The target is a SPOR domain-containing protein from Rhodocyclales.

Target sequence: MTKTVTGDFSSKDAMENVLDDLVSVGIPRENVFLATEQMQVKVITPDVTEREVTEILMRHNPTKMH

Starting antibody Fv, numbered sequentially along each chain: VH: DVHLQESGPGLVKPSQSLSLTCYVTGYSITSIRQLTWIRQFPGNKLEWMGYIYYDGYTGYNPSLKNRISITRDTSKNQFFLKLNSVTAEDTASYYCAALFARGGIIRIYWGQGTTLTVSS VL: QIVLTQSPAIMSASPGEKVTLTCSASSTVDFYGVYWYQQKPGSSPKLWIYSTSNLASGVPARFSGSGSGTSYSLTISSLEAEDGASYFCHQAILDYRTFGGGTKLEIK

Computed backbone of the complex, before any changes:
Amino acid sequence: MTKTVTGDFSSKDAMENVLDDLVSVGIPRENVFLATEQMQVKVITPDVTEREVTEILMRHNPTKMH
Amino acid sequence: DVHLQESGPGLVKPSQSLSLTCYVTGYSITSIRQLTWIRQFPGNKLEWMGYIYYDGYTGYNPSLKNRISITRDTSKNQFFLKLNSVTAEDTASYYCAALFARGGIIRIYWGQGTTLTVSS
Amino acid sequence: QIVLTQSPAIMSASPGEKVTLTCSASSTVDFYGVYWYQQKPGSSPKLWIYSTSNLASGVPARFSGSGSGTSYSLTISSLEAEDGASYFCHQAILDYRTFGGGTKLEIK
């Protein structure tokens, strides 16, 4: 049904650009969580969009994908 | 402020391709998060067609995926729609639109639209 | 494909009335919500509400959006003459993006 996609990033700017890419394709802002202390972006997404969400995160050079 | 203007031939014969240009002013298209084509049929039904991202990545409506191509020329600040194998069902007003996203806040600007008729 | 249904196609109301426009989805859109567009005759659509309840820039505070599951609405708390327009709901899952058929709101 849904999954949480998580990536770690090296800068706040990368995290904000990921957020903006996600909302631009229709992911609600409230399904995107920026954990600034951990430098993580967490995204709740349906199974059908998981691959695209993962690709969006990967384009911003995450330091780790979970 | 960004301004978008559609341009196209007005009339296309069945089985041919339609080609539309969106002229963008006020911002570089490489600074706009997403550039989109939408059409509105007689009877006002809206259909999202596809987009091109600031980095050139494209996404298409699955119902159009075999016929549609969206491209851009960043040096001219223009982006384009090509739709192959048209029928009378492709008669519509065609809009280009620019989506800005910052801090999770979305703004969308539309062109004025251009009417395209498919007729023998 | 998620089908969005807006009924009725045409609605009339007087200034000062509370107006609620509805959007029904063929399956749940909880995680995405719906967008709303306003379109006046002779003009292109404008984003009015995004992600169910967020007002777009410049939208008057009398507008609100709500909903969950398959049932969503746009509400105008006190109708003004300038609110006469067609309103379209839209769901924006990338490969499944669809629009409702619209409701034309006419001012009496």

All structures and binding outcomes here are computed by a structure prediction model, and none has been measured in an experiment.

The first variant changes light-chain tyrosine 96 to valine in CDR-L3, where the ring rests against the target's Val48. Predicted binding is essentially unchanged, and the starting design remains the parent, the best design so far. The shorter valine has no lasting partner on the target, while light-chain Tyr32 gains a hydrogen bond to the target's Thr49. The contact with Val48 appears dispensable, or at least easily offset.

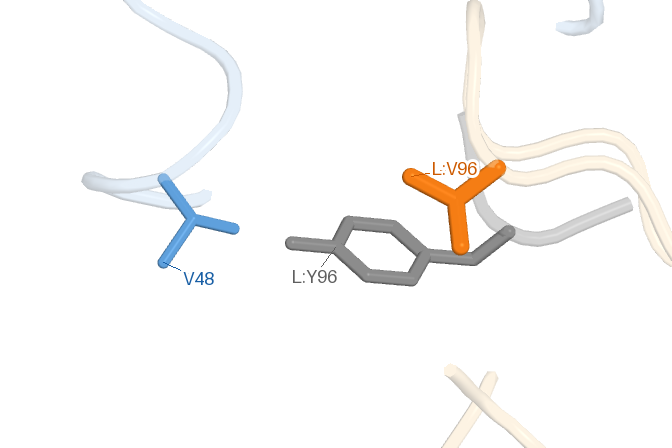
Light-chain tyrosine 96 to valine is shown with the target's Val48, with the old side chain in gray, the new one in orange and target residues in blue. The close-ups each come from a single predicted structure, whose polar contacts are dashed; the discussion ignores those that don't recur across predictions.

Two CDR-L3 mutations come together next: light-chain leucine 94 to arginine and arginine 97 to histidine. Leu94 lies against the target's Val25 and Glu52, and Arg97 both leans on Val25 and hydrogen-bonds to its backbone. Predicted affinity holds level, so neither mutation is kept. Arg94 finds a hydrogen bond to the target's backbone at Val48, His97 loses its hold, and light-chain Tyr32 settles against the target's Gly26. Gains and losses may cancel here.

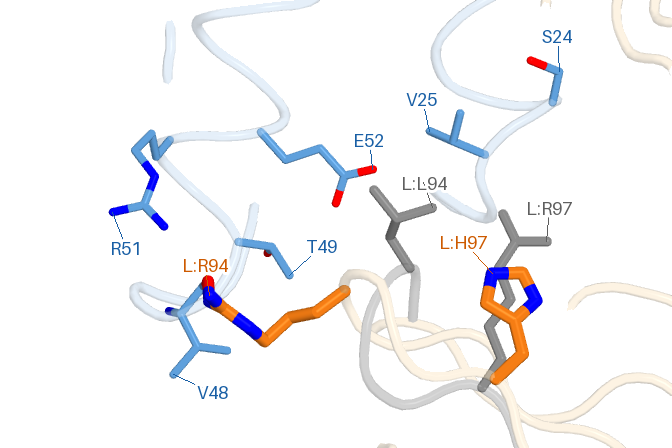
Light-chain leucine 94 to arginine and arginine 97 to histidine are shown with target residues including Val25, Val48 and Glu52.

Heavy-chain leucine 99 to glutamate, in CDR-H3, is paired with light-chain tyrosine 35 to phenylalanine, in CDR-L1. The leucine sits against the target's Ser24, and the tyrosine only grazes Val23 and Gly26. Predicted binding is weaker, and the pair is dropped. The complex cannot be placed reliably, so no new contacts can be read. A carboxylate near the helix bearing the target's Asp20 and Asp21 is a plausible culprit, although the lost tyrosine hydroxyl could also matter.

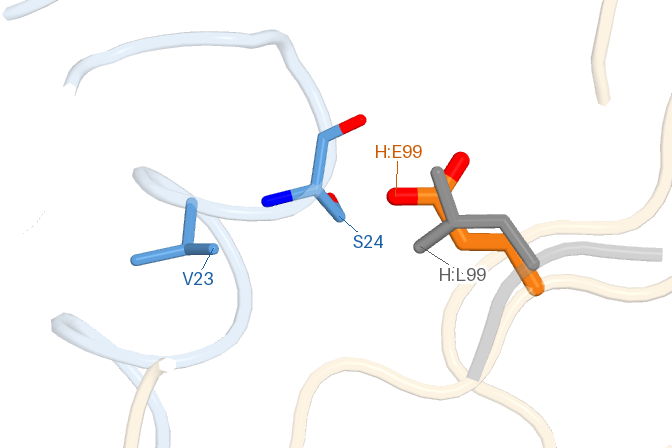
Heavy-chain leucine 99 to glutamate is shown with the target's Val23 and Ser24.

In CDR-H2, heavy-chain tyrosine 54 to aspartate replaces a residue that lies against the target's Asp21 and hydrogen-bonds to it. Predicted affinity falls, and the parent stays. Again the model finds no trustworthy arrangement of the complex. The mutation puts a negative charge where a hydrogen-bond donor faced a carboxylate, so repulsion is a likely cause.

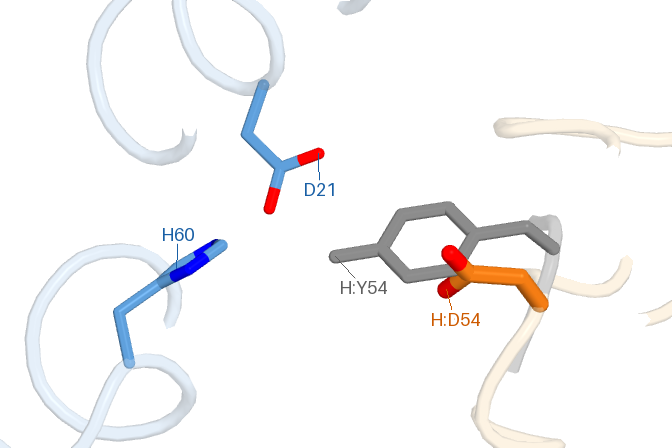
Heavy-chain tyrosine 54 to aspartate is shown with the target's Asp21 and His60.

Light-chain tyrosine 35 to tryptophan enlarges the ring that skims the target's Val23 and Gly26. Predicted binding stays about the same, and the mutation is not retained. The tryptophan brushes those same residues just as lightly, which suggests that the position has room for a larger ring but little extra surface to offer it.

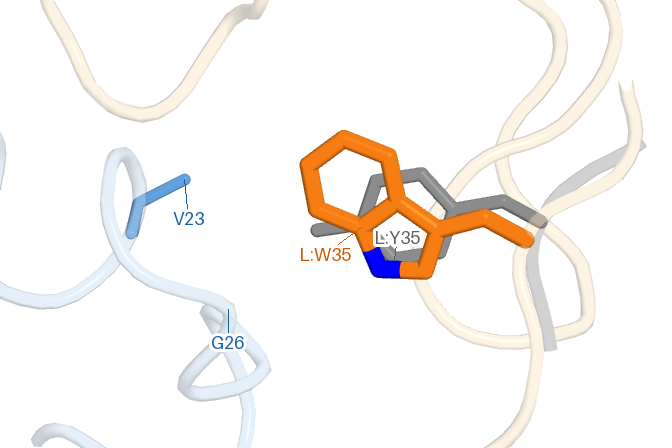
Light-chain tyrosine 35 to tryptophan is shown with the target's Val23 and Gly26.

Heavy-chain tyrosine 54 to glutamine revisits the ring that touches and hydrogen-bonds to the target's Asp21. There is no appreciable change in predicted affinity, and the parent keeps its tyrosine. Gln54 makes no persistent contact, heavy-chain Tyr53 lets go of Asp21, and heavy-chain Gly104 loses its backbone hydrogen bond to Asp20. Meanwhile, light-chain Tyr32 gains contacts with the target's Ile27, Thr45 and Thr49. Since a neutral replacement is tolerated, the trouble with aspartate probably lies more in its charge than in the missing ring.

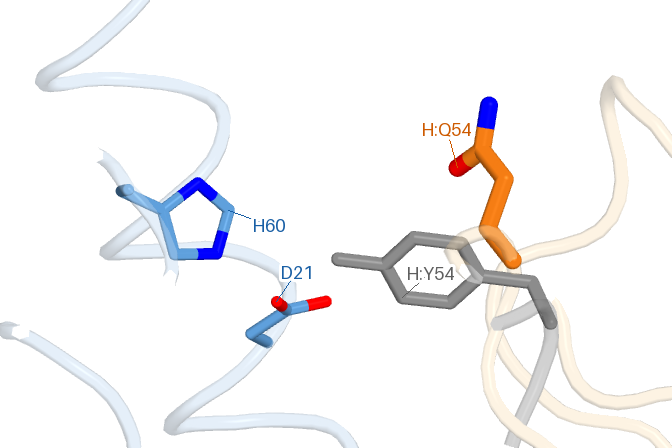
Heavy-chain tyrosine 54 to glutamine is shown with the target's Asp21 and His60.

Another variant combines light-chain tyrosine 32 to phenylalanine, in CDR-L1, with light-chain isoleucine 93 to glutamate, in CDR-L3. Tyr32 rests on the target's Pro46, while Ile93 just reaches Val25 and Thr49. Predicted binding is comparable to the parent's, and both mutations are set aside. Phe32 lies across the target's Val25, Gly26, Ile27 and Thr49, and Glu93 engages nothing consistently. The broader nonpolar contact brings no net benefit, though the glutamate could be masking one.

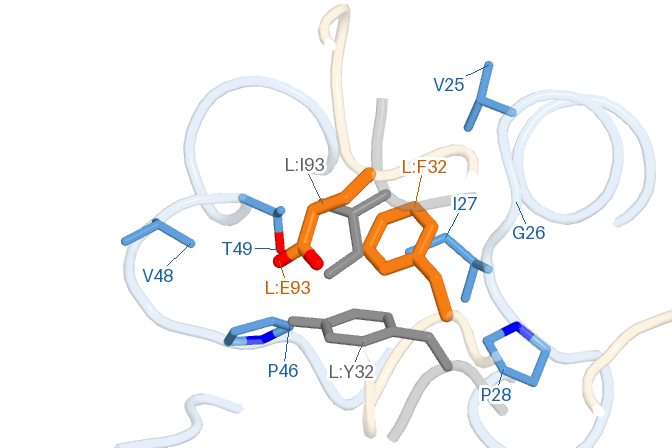
Light-chain tyrosine 32 to phenylalanine and isoleucine 93 to glutamate are shown with target residues including Val25, Gly26, Ile27, Pro46 and Thr49.

Light-chain isoleucine 93 to threonine alters that marginal contact with the target's Val25 and Thr49 on its own. Predicted affinity scarcely moves, and the parent is unchanged. Like the glutamate, the threonine has no regular partner on the target, so this position seems to contribute little.

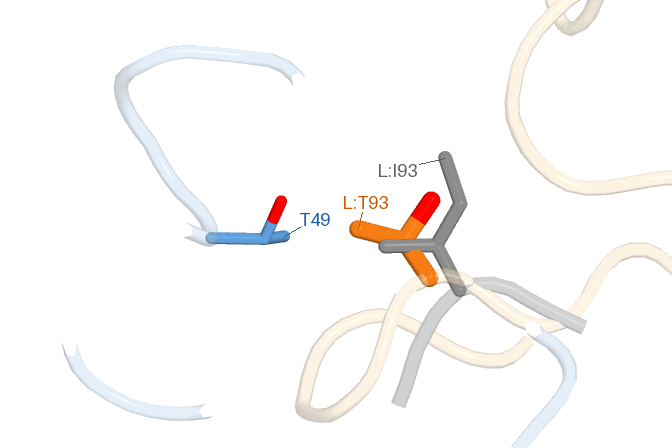
Light-chain isoleucine 93 to threonine is shown with the target's Thr49.

Light-chain tyrosine 32 to arginine exchanges the ring on the target's Pro46 for a long, positively charged side chain. Predicted binding is stronger, and this variant becomes the parent. Arg32 forms a salt bridge with the target's Glu52, hydrogen-bonds to the backbone of Val25 and runs alongside Gly26. Its neighbor, light-chain Phe31, gains contact with the target's Ile27, Pro28 and Thr49, while heavy-chain Arg33 and Tyr53 loosen against Asp21. The site probably rewards a guanidinium group because it offers both a carboxylate and a backbone carbonyl, which phenylalanine cannot engage in this way.

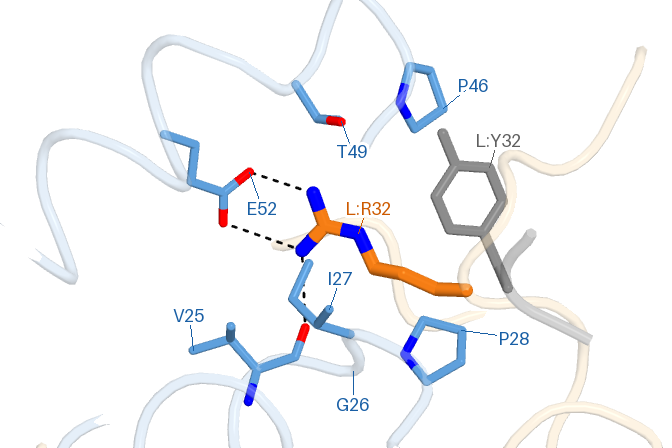
Light-chain tyrosine 32 to arginine is shown with target residues including Val25, Gly26, Pro46 and Glu52.

Heavy-chain aspartate 55 to leucine, in CDR-H2, accompanies heavy-chain glycine 104 to arginine, in CDR-H3. Asp55 paired with the target's Arg59 in the starting design but has no firm contact in this parent, and Gly104 hydrogen-bonds through its backbone to the target's Asp20. Predicted affinity falls, so the pair is discarded. Leu55 grazes the target's His60, and Arg104 reaches Arg29 and forms a salt bridge with Glu30 in place of the bond to Asp20. Heavy-chain Ala101 shifts from Asp20 to Ser24, among other rearrangements. The new salt bridge may not repay a disturbed fit between CDR-H3 and the helix, but the two mutations cannot be judged separately.

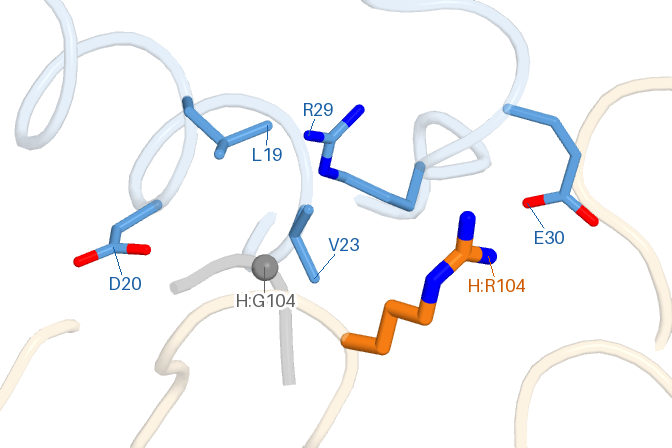
Heavy-chain glycine 104 to arginine is shown with target residues including Asp20, Arg29 and Glu30.

In CDR-L2, light-chain serine 51 to tyrosine changes a residue that lightly touches the target's Gly26 and Pro28. Predicted binding is much weaker, and the serine stays. No dependable model of the complex emerges. Crowding is the likely reason, since a gap that admits a serine beside this target loop may be far too narrow for an aromatic ring.

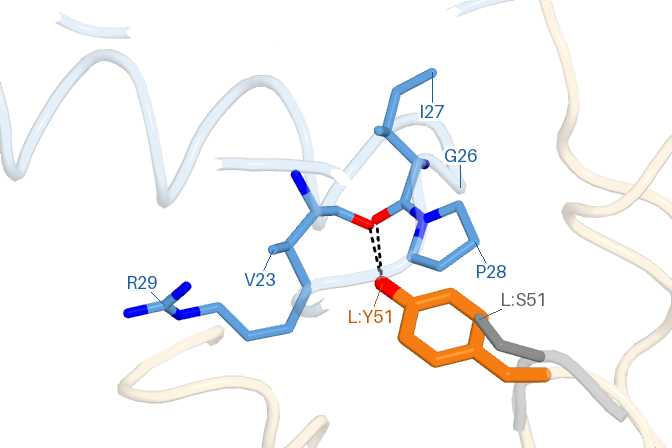
Light-chain serine 51 to tyrosine is shown with target residues including Gly26, Ile27 and Pro28.

Heavy-chain aspartate 55 to serine is a single mutation at a position without a stable partner on the target. Predicted affinity rises, and the variant takes over as the parent, carrying light-chain Arg32 with it. Ser55 has no stable partner either, so contacts do not explain the gain. Removing a negative charge near an acidic surface may help. Leucine removes that charge too, but any benefit could have been hidden by its bulk or by the accompanying Arg104.

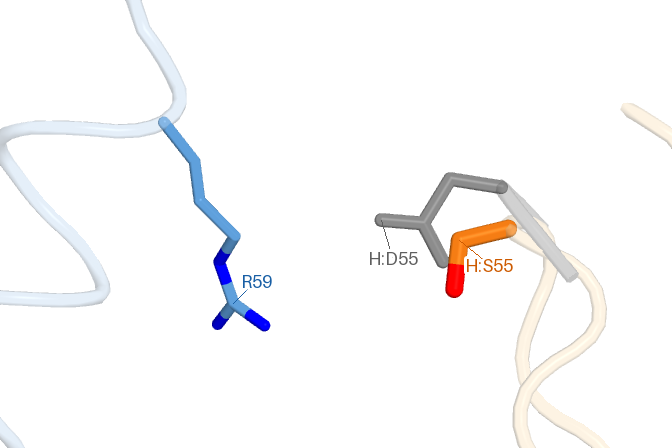
Heavy-chain aspartate 55 to serine is shown with the target's Arg59.

Heavy-chain glutamine 34 to asparagine shortens a CDR-H1 side chain that, in this parent, only brushes the target's Ser24. The result is weaker predicted binding, and the glutamine is retained. Asn34 falls out of regular contact, although heavy-chain Arg33 gains a salt bridge with the target's Asp20. These changes hardly account for the loss. Glutamine's extra reach, which allowed a hydrogen bond to the Ser24 backbone in the starting design, may still be useful.

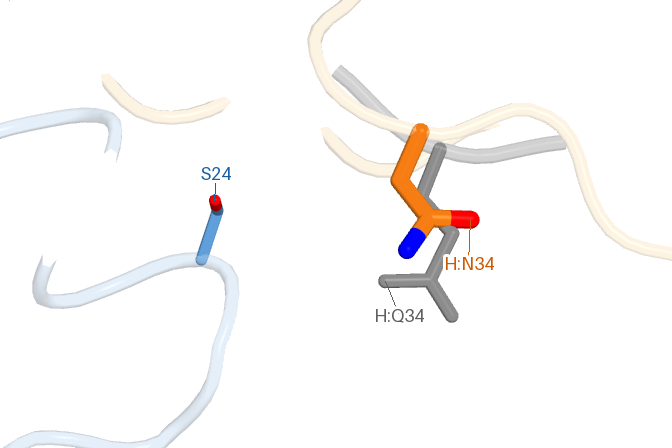
Heavy-chain glutamine 34 to asparagine is shown with the target's Ser24.

Heavy-chain glycine 104 to alanine is combined with light-chain phenylalanine 31 to valine. The glycine backbone bonds to the target's Asp20, and the phenylalanine spreads over Ile27, Pro28, Asn31, Pro46 and Thr49. Predicted affinity falls sharply, and neither mutation is carried forward. The antibody shifts on the target, leaving Ala104 only faintly touching Val23 and Ser24, and Val31 skimming Val25, Gly26, Ile27 and Thr49. Heavy-chain Arg33 loses its contacts with the target's Asn17, Asp20 and Ser24. Valine probably cannot cover the surface that the ring does, and alanine may hinder the close approach of CDR-H3, so either or both could be responsible.

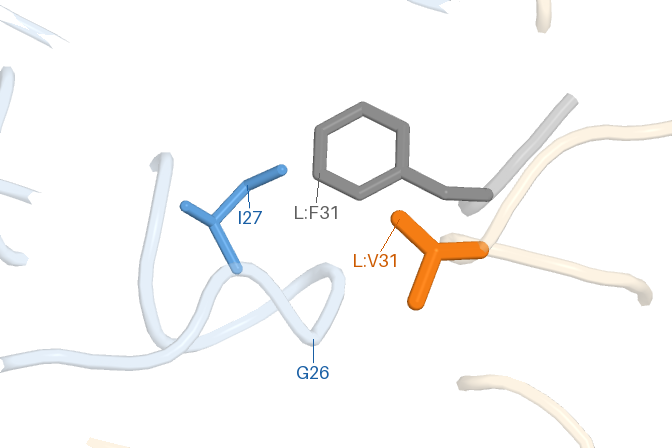
Light-chain phenylalanine 31 to valine is shown with the target's Gly26 and Ile27, with the parent laid onto the variant's pose.

Heavy-chain tyrosine 53 to arginine, in CDR-H2, comes with light-chain leucine 94 to glycine. In the parent, Tyr53 leans on the target's Val25, and Leu94 makes only glancing contact with Glu52. Predicted binding is stronger, and both mutations are adopted. Arg53 forms a salt bridge with the target's Asp21 and a hydrogen bond with Ser24, while Gly94 has no lasting contact. On the light chain, Arg32 adds contact with the target's Ile27 and Ser51 settles onto Pro28, though Phe31 leaves Asn31. Charge pairing at Asp21 is an attractive explanation, but removing the leucine may also let the light chain sit closer.

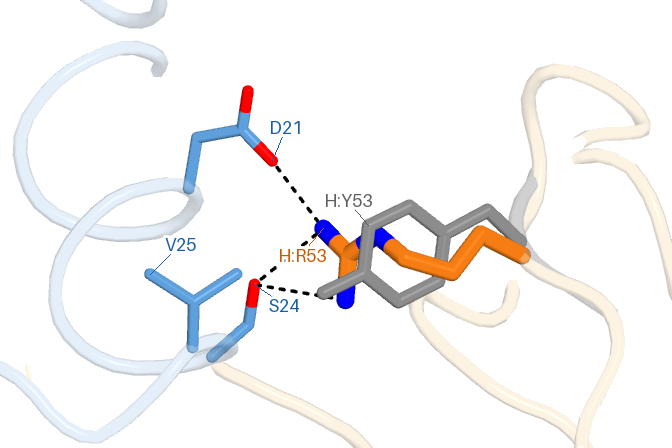
Heavy-chain tyrosine 53 to arginine is shown with the target's Asp21, Ser24 and Val25.

This variant is the best design overall, with a confidently modelled interface and predicted binding far stronger than that of the starting design. It carries heavy-chain tyrosine 53 to arginine and aspartate 55 to serine, together with light-chain tyrosine 32 to arginine and leucine 94 to glycine.

Final sequence: VH: DVHLQESGPGLVKPSQSLSLTCYVTGYSITSIRQLTWIRQFPGNKLEWMGYIRYSGYTGYNPSLKNRISITRDTSKNQFFLKLNSVTAEDTASYYCAALFARGGIIRIYWGQGTTLTVSS VL: QIVLTQSPAIMSASPGEKVTLTCSASSTVDFRGVYWYQQKPGSSPKLWIYSTSNLASGVPARFSGSGSGTSYSLTISSLEAEDGASYFCHQAIGDYRTFGGGTKLEIK

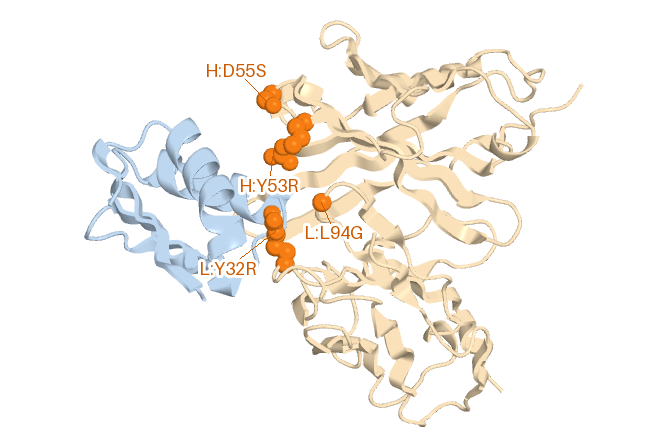
The whole final complex is shown with the target in pale blue, the binder in pale orange and the side chains that differ from the start as orange spheres.

Along the target helix running from Asn17 to Ser24, the predictions favor positive charges and hydrogen-bond donors. Heavy-chain Arg33 and Arg53 pair with Asp21, Tyr54 hydrogen-bonds to it, and the backbones of Gly103 and Gly104 bond to Asp20. Heavy-chain Leu99, Ala101 and Ile106 supply nonpolar contact with the same helix. Glutamine is preferred to asparagine at heavy-chain position 34, and serine to aspartate at 55.

Around the target's Gly26 to Pro28 loop, the predictions favor a broad ring at light-chain position 31, an arginine at 32 that reaches the target's Glu52 and Val25 backbone, and a small side chain at 51. Light-chain positions 93, 94, 96 and 97 appear more forgiving. The clearest things to avoid are a negative charge at heavy-chain position 54 and a bulky ring at light-chain position 51. On the less certain evidence of paired mutations, the predictions also argue against an acid at heavy-chain position 99, replacing heavy-chain Gly104 and shrinking light-chain Phe31.